# Shaping a minibinder against a Paracoccaceae sorting domain protein

The starting design is a 93-residue minibinder that lies against the strands of its target, a secretion system C-terminal sorting domain-containing protein from Paracoccaceae.

Target sequence: MSTVVSGVAFAGSDDTQITLESYDGTLFLVGQLDDVKNGFYLIDVEGLGVLTVDTTKVICNGSACPSSS

Starting design: MSLLELVRLIVRVMRRHGVTDAGQLAGKKAPVQPGLDRIAADVNRRFGSNLVIRAEPDDDNPNNIFLEIWRSAEDPIPMIVAPLSREIIERLA

Structure prediction before any mutation:
Amino acid sequence: MSTVVSGVAFAGSDDTQITLESYDGTLFLVGQLDDVKNGFYLIDVEGLGVLTVDTTKVICNGSACPSSS
Amino acid sequence: MSLLELVRLIVRVMRRHGVTDAGQLAGKKAPVQPGLDRIAADVNRRFGSNLVIRAEPDDDNPNNIFLEIWRSAEDPIPMIVAPLSREIIERLA
């Protein structure tokens, strides 16, 4: 980030919103990605606050998803 | 189904048993669990899934409950853990 000019560097405030969907399609949740650590998404869901979600059980969609954007 | 819809159903069961925080839950886990199991069974039938729903008091914060949603009873850890405060439980009911 700090080694590049802002044109390539992360813009920061665009959209941290992601959608997590369980692989079997049963559940989905939409929220702001707060952090990813120890194999878990920390996702801030409106109405619920920050949840912990096992990264191996869900599909992450959105530009804030790790390694896919 | 959205997680918020699922949590709302779960909160309805907890409130039916007078549970809004860790202290109230600690003495009522056994009577609350059948309602959680019924919700899971309905979802599992509808979607062909194997969800297990558990609620545990937060040992460190008496105003907080951890709602655990397991992909399967065979998993070593829950798929989703949601901290539910009294405020959230009262708002969602």

The binder is held at two places by backbone hydrogen bonds. Its M1 and L3 pair with target T26 and F28, while M79 and V81, in its third strand, pair with target D54 and T52. Binder L3, L4, V7 and I88 gather around target L48, and binder F47, S49 and L51 cover target T26.

All structures and outcomes here come from computation, and none has been measured in an experiment. Each mutant is built on the working design, the best so far, and compared with it. Substitution positions always refer to the binder.

## V7I, I77V and R91H

With V to I at position 7, I to V at position 77 and R to H at position 91, predicted binding is unchanged. I7 still rests on target L48, the shorter V77 only grazes target F40, and H91 gives up a marginal contact with target G47. These small differences appear tolerated, but none is kept.

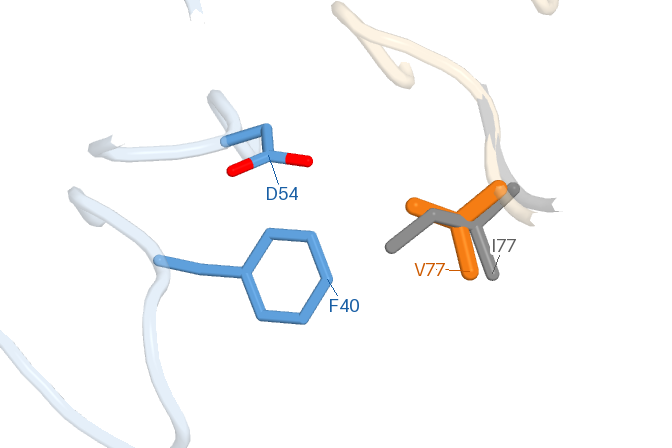
I77V beside target F40 and D54, with the old side chain gray, the new one orange and target residues blue. These views use one predicted model apiece and draw its polar contacts as dashes; a bond that most other predictions lack is treated as absent in the text.

## F47V, I80A and A82V

Changing F to V at position 47, I to A at position 80 and A to V at position 82 is predicted to weaken binding. V47 and V82 keep their partners, target T26 and L51, but A80 hardly reaches target V53. Less hydrophobic bulk at 47 and 80 may be the cost.

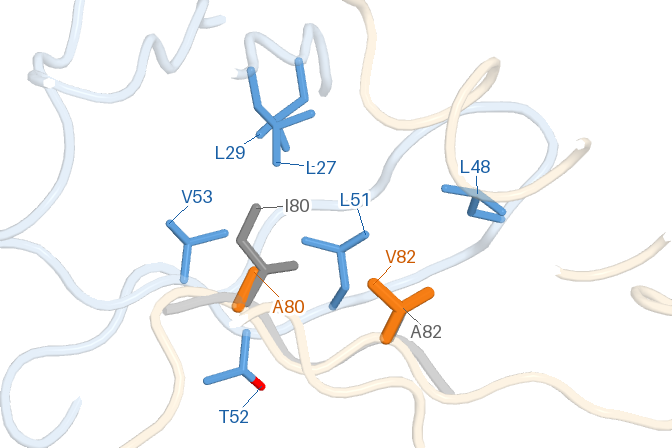
I80A and A82V with target L29, L51, T52 and V53.

## L3I, M14F and P31A

Predicted binding is improved by L to I at position 3, M to F at position 14 and P to A at position 31. I3 keeps the backbone bond to target F28 and the packing on target L29 and L48, but leaves target L51. Binder I80 now also reaches target L29. The hydrophobic side chains may fit together better, though F14 and A31, without steady target contacts, could help indirectly. This becomes the working design.

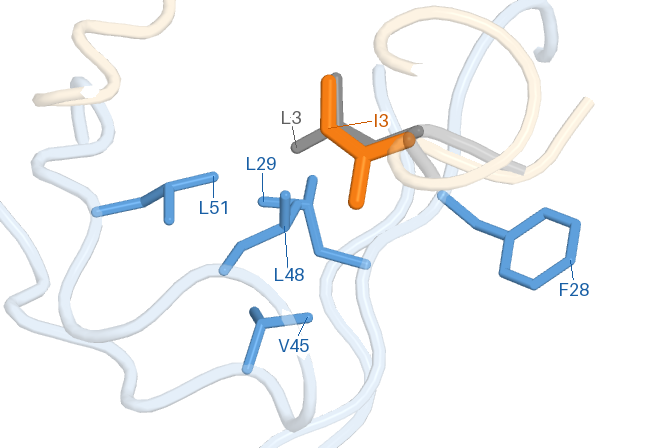
L3I among target F28, L29, L48 and L51.

## V7T, I39V and I53L

V to T at position 7, I to V at position 39 and I to L at position 53 leave predicted binding about the same. Threonine has nearly the shape of valine and still packs on target L48, while the other two sites make no lasting target contact. The working design stays.

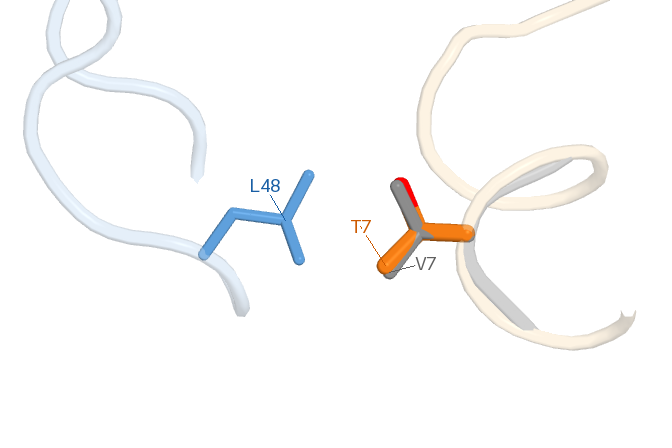
V7T next to target L48.

## G27A, P83T and E90L

Together, G to A at position 27, P to T at position 83 and E to L at position 90 are predicted to strengthen binding. The contacts do not explain why: T83 only brushes target L48, and the other two have no steady partner on the target. Alanine and leucine both suit helices, so a steadier binder fold is one possibility. All three are carried forward.

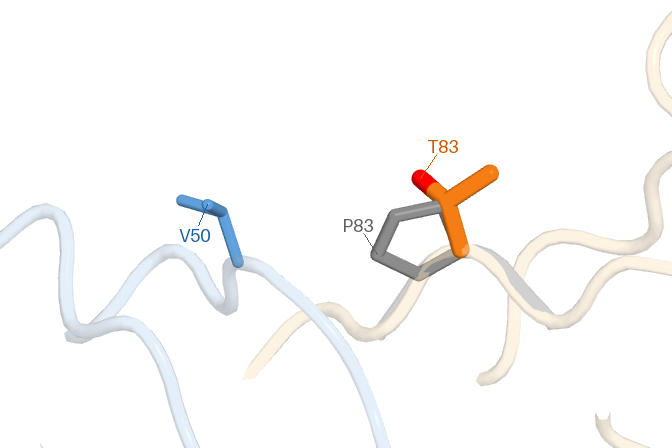
P83T near target V50.

## I3L, S49D and M79Y

I to L at position 3, S to D at position 49 and M to Y at position 79 sharply reduce predicted binding. D49 hydrogen bonds to target T26 but brings a negative charge close to target D24, a likely repulsion. Y79 keeps its backbone bond but loses methionine's packing on target S22. With leucine back at 3, binder I80 also loses target L29.

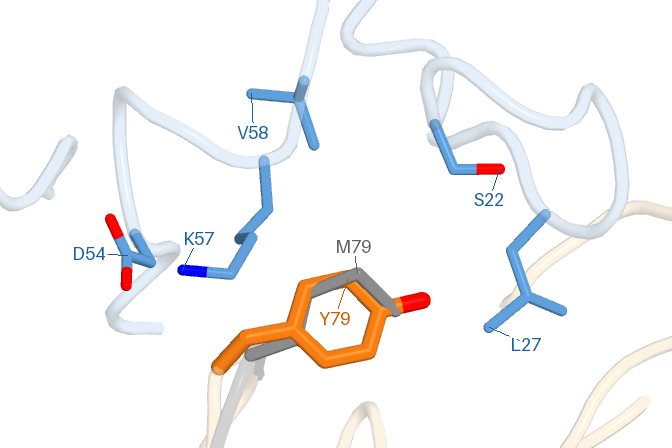
M79Y with target S22, D54 and K57.

## V7T, G23D and P34R

Predicted binding holds level with V to T at position 7, G to D at position 23 and P to R at position 34. T7 again sits on target L48, and the new charges have no steady target contact. Binder M1 slips off target L27 at no apparent cost. Nothing is carried forward.

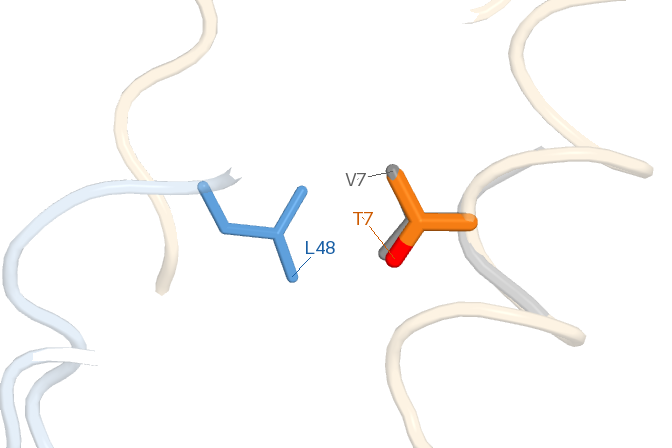
V7T against target L48.

## I3F, L4F and I88F

The mutant with I to F at position 3, L to F at position 4 and I to F at position 88 is predicted to bind more weakly. All three rings pack on target L48, but binder M1 loses target L27, and binder R91 loses a hydrogen bond that the working design makes to the target G47 backbone. Three aromatics may simply crowd one leucine.

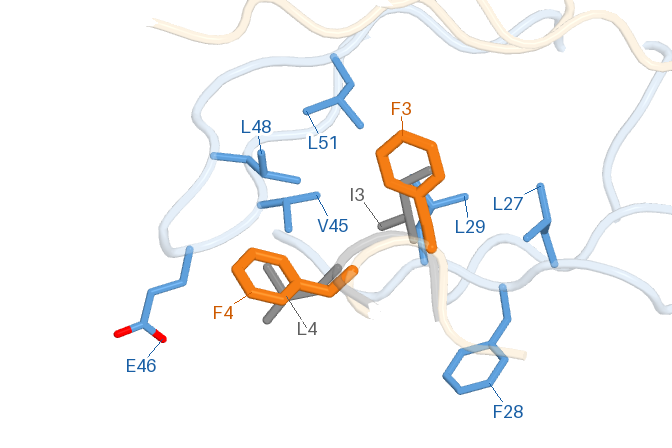
I3F and L4F with target F28, L29, L48 and L51.

## L4Q, M79K and R91K

L to Q at position 4, M to K at position 79 and R to K at position 91 are predicted to impair binding severely. No reliable placement emerges, so only the old contacts can guide us. Glutamine would put a polar group against target L48, and K79 would bring a positive charge to where methionine packs on target K57.

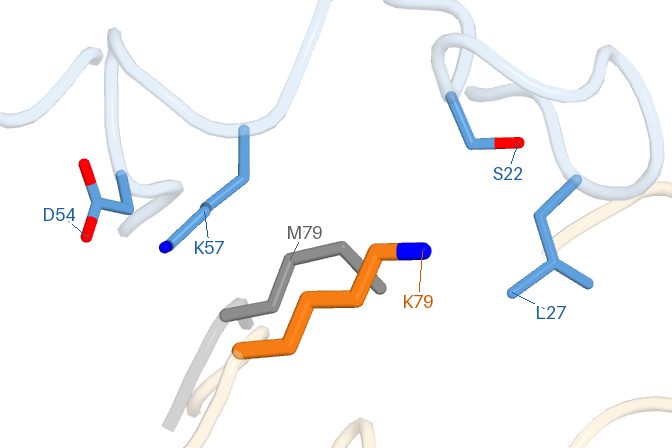
M79K with target S22, D54 and K57.

## F47L, D75Q and R91T

Predicted binding is reduced with F to L at position 47, D to Q at position 75 and R to T at position 91. L47 still meets target T26 and Q75 remains barely in reach of target K57, but T91 loses the bond to target G47. Binder I3 moves from target L48 to L27, and binder L6 and S49 lose contacts, suggesting a small shift in seating.

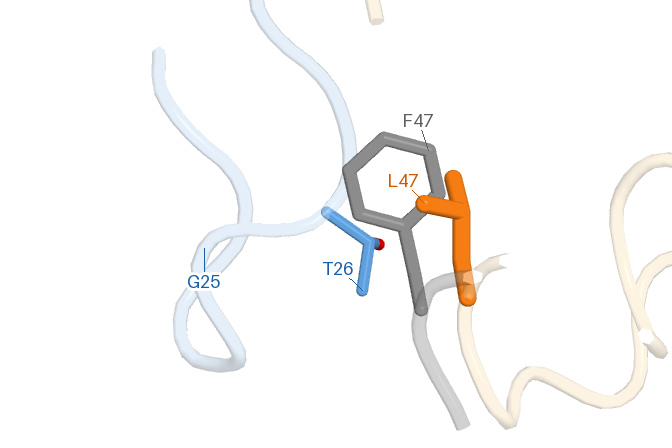
F47L beside target G25 and T26.

## F47L, S49L and V81I

Combining F to L at position 47, S to L at position 49 and V to I at position 81 lowers predicted binding. I81 preserves the backbone bond to target T52. L49 packs on target L27 in place of T26, and binder L51 also leaves T26. Binder I3 and L6 shift as in the previous mutant, which shares the smaller side chain at 47.

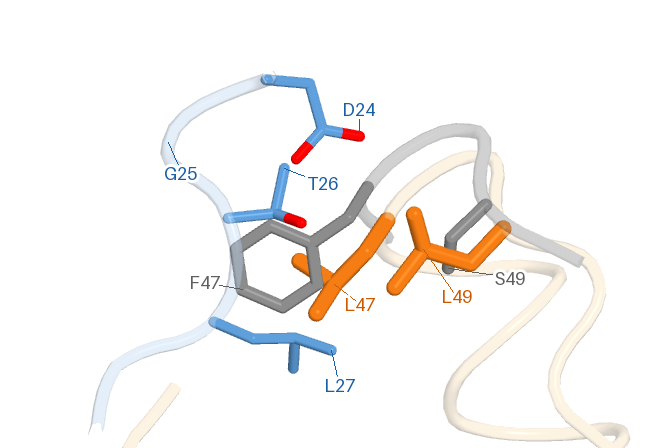
S49L and F47L with target D24, T26 and L27.

## I3Q, R71M and V81L

I to Q at position 3, R to M at position 71 and V to L at position 81 are predicted to weaken binding. M71 removes a positive charge near target K57, which now forms a salt bridge with binder D75, and L81 keeps its backbone bond. However, polar Q3 sits among leucines and loses target L48, binder L51 leaves target T26 and L27, and the R91 bond goes. These losses seem to outweigh the better charge pairing.

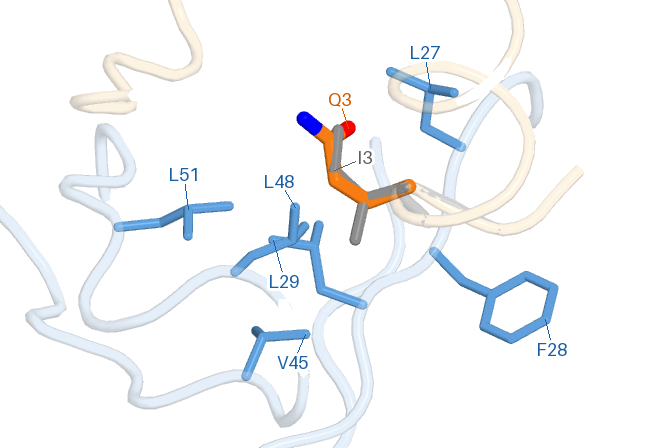
I3Q among target F28, L29, L48 and L51.

## S49D, V81I and I88H

Predicted binding falls steeply with S to D at position 49, V to I at position 81 and I to H at position 88. D49 again approaches target D24, and both mutants carrying it fare very poorly, which points to repulsion without isolating it. I81 still pairs with target T52. H88 adds a hydrogen bond to the target L48 backbone, but it is a polar addition to a hydrophobic cluster, and binder I3 loses L48.

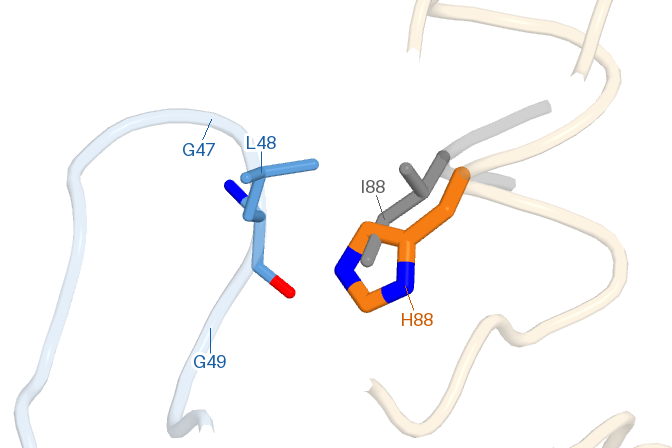
I88H beside target G47, L48 and G49.

## I3V, I88T and L92Y

With I to V at position 3, I to T at position 88 and L to Y at position 92, predicted binding is reduced. The smaller V3 loses target L48, and T88 scarcely reaches it. Y92 packs there and bonds to the target G47 backbone, apparently without making up the difference.

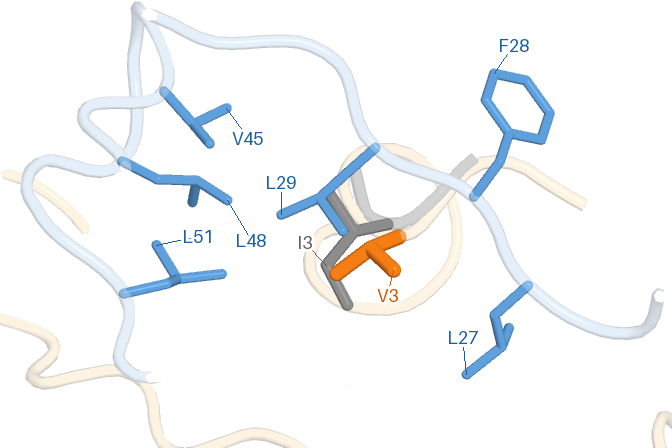
I3V with target L27, F28, L29 and L48.

## M1Y, I3W and R91H

M to Y at position 1, I to W at position 3 and R to H at position 91 greatly weaken predicted binding. The binder's position becomes uncertain. Two large rings may disrupt the N-terminal pairing with target T26 and F28. H91 was tolerated earlier, though arginine then had no bond to target G47 to lose.

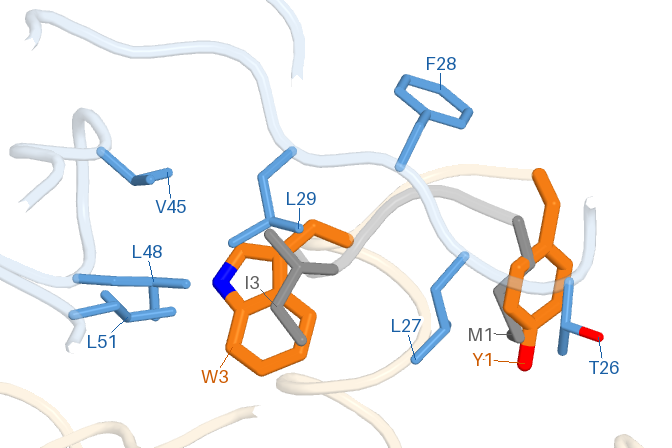
I3W and M1Y, superposed on the working design's pose, with target T26, F28, L29 and L48.

## F47L, D75M and R91N

A large drop in predicted binding follows F to L at position 47, D to M at position 75 and R to N at position 91. No dependable complex is modelled. The mutant gives up the ring on target T26, an acid near target K57 and the arginine reaching target G47, and their shares cannot be separated.

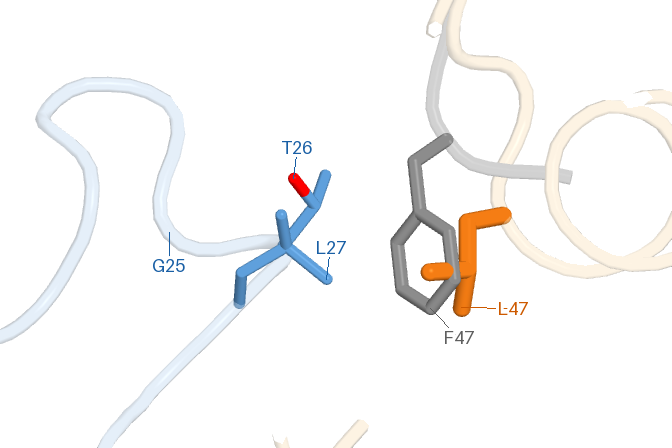
F47L near target G25, T26 and L27.

## I3F, F47L and D75N

I to F at position 3, F to L at position 47 and D to N at position 75 are predicted to impair binding. F3 adds a contact with target L51, N75 stays marginal to target K57, and binder L51 loses target T26. Every mutant with L47 has fared worse, suggesting that the broader phenylalanine supports this patch better.

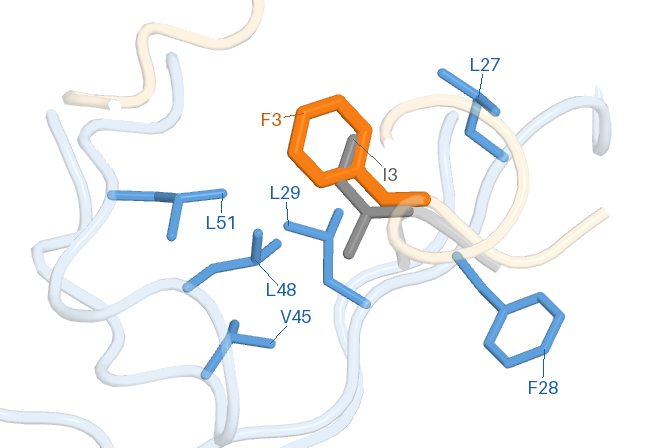
I3F among target F28, L29, L48 and L51.

## I3W, I69F and I80T

Predicted binding is much reduced by I to W at position 3, I to F at position 69 and I to T at position 80. The binder docks differently, with all three new residues on target L48. W3 no longer pairs with target F28, and T80 leaves target L29 and V53. Tryptophan is probably too large for the original site, and threonine a poor match for its hydrophobic neighbors.

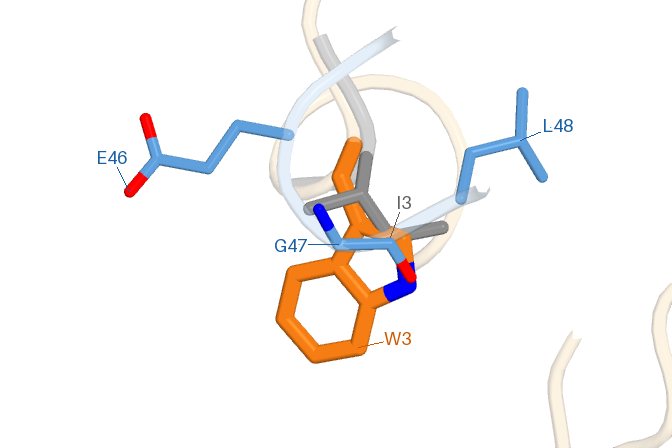
I3W with target E46, G47 and L48, the two binders superposed.

## What this target wants from a binder

The best design carries L3I, M14F, P31A, G27A, P83T and E90L. It has a confidently modelled interface and is predicted to bind more strongly than the start.

Final design: MSILELVRLIVRVFRRHGVTDAGQLAAKKAAVQPGLDRIAADVNRRFGSNLVIRAEPDDDNPNNIFLEIWRSAEDPIPMIVATLSREIILRLA

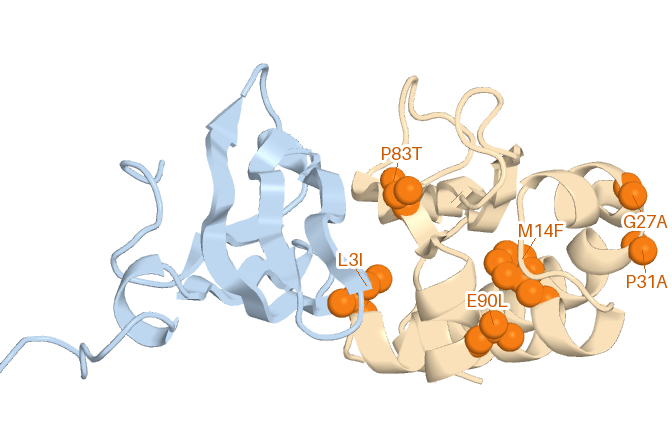
The final complex, target pale blue and binder pale orange, with side chains that differ from the start as orange spheres.

The predictions favor keeping both backbone pairings, from binder positions 1 and 3 to target T26 and F28, and from 79 and 81 to target D54 and T52. Around target L29, L48 and V53 they favor medium-sized aliphatic side chains: isoleucine at binder positions 3, 80 and 88, and leucine at 4. Position 7 is more forgiving, accepting valine, isoleucine or threonine.

Elsewhere on the binder, they favor phenylalanine at 47 and a small, neutral serine at 49 over target T26, methionine at 79 against target S22 and K57, and arginine at 91 reaching the target G47 backbone.

They disfavor an acid near target D24, large rings at the binder's N-terminus, and smaller or polar replacements at binder positions 3, 80 and 88. Because the substitutions always come in groups, each preference is an inference, firmest where it recurs across mutants.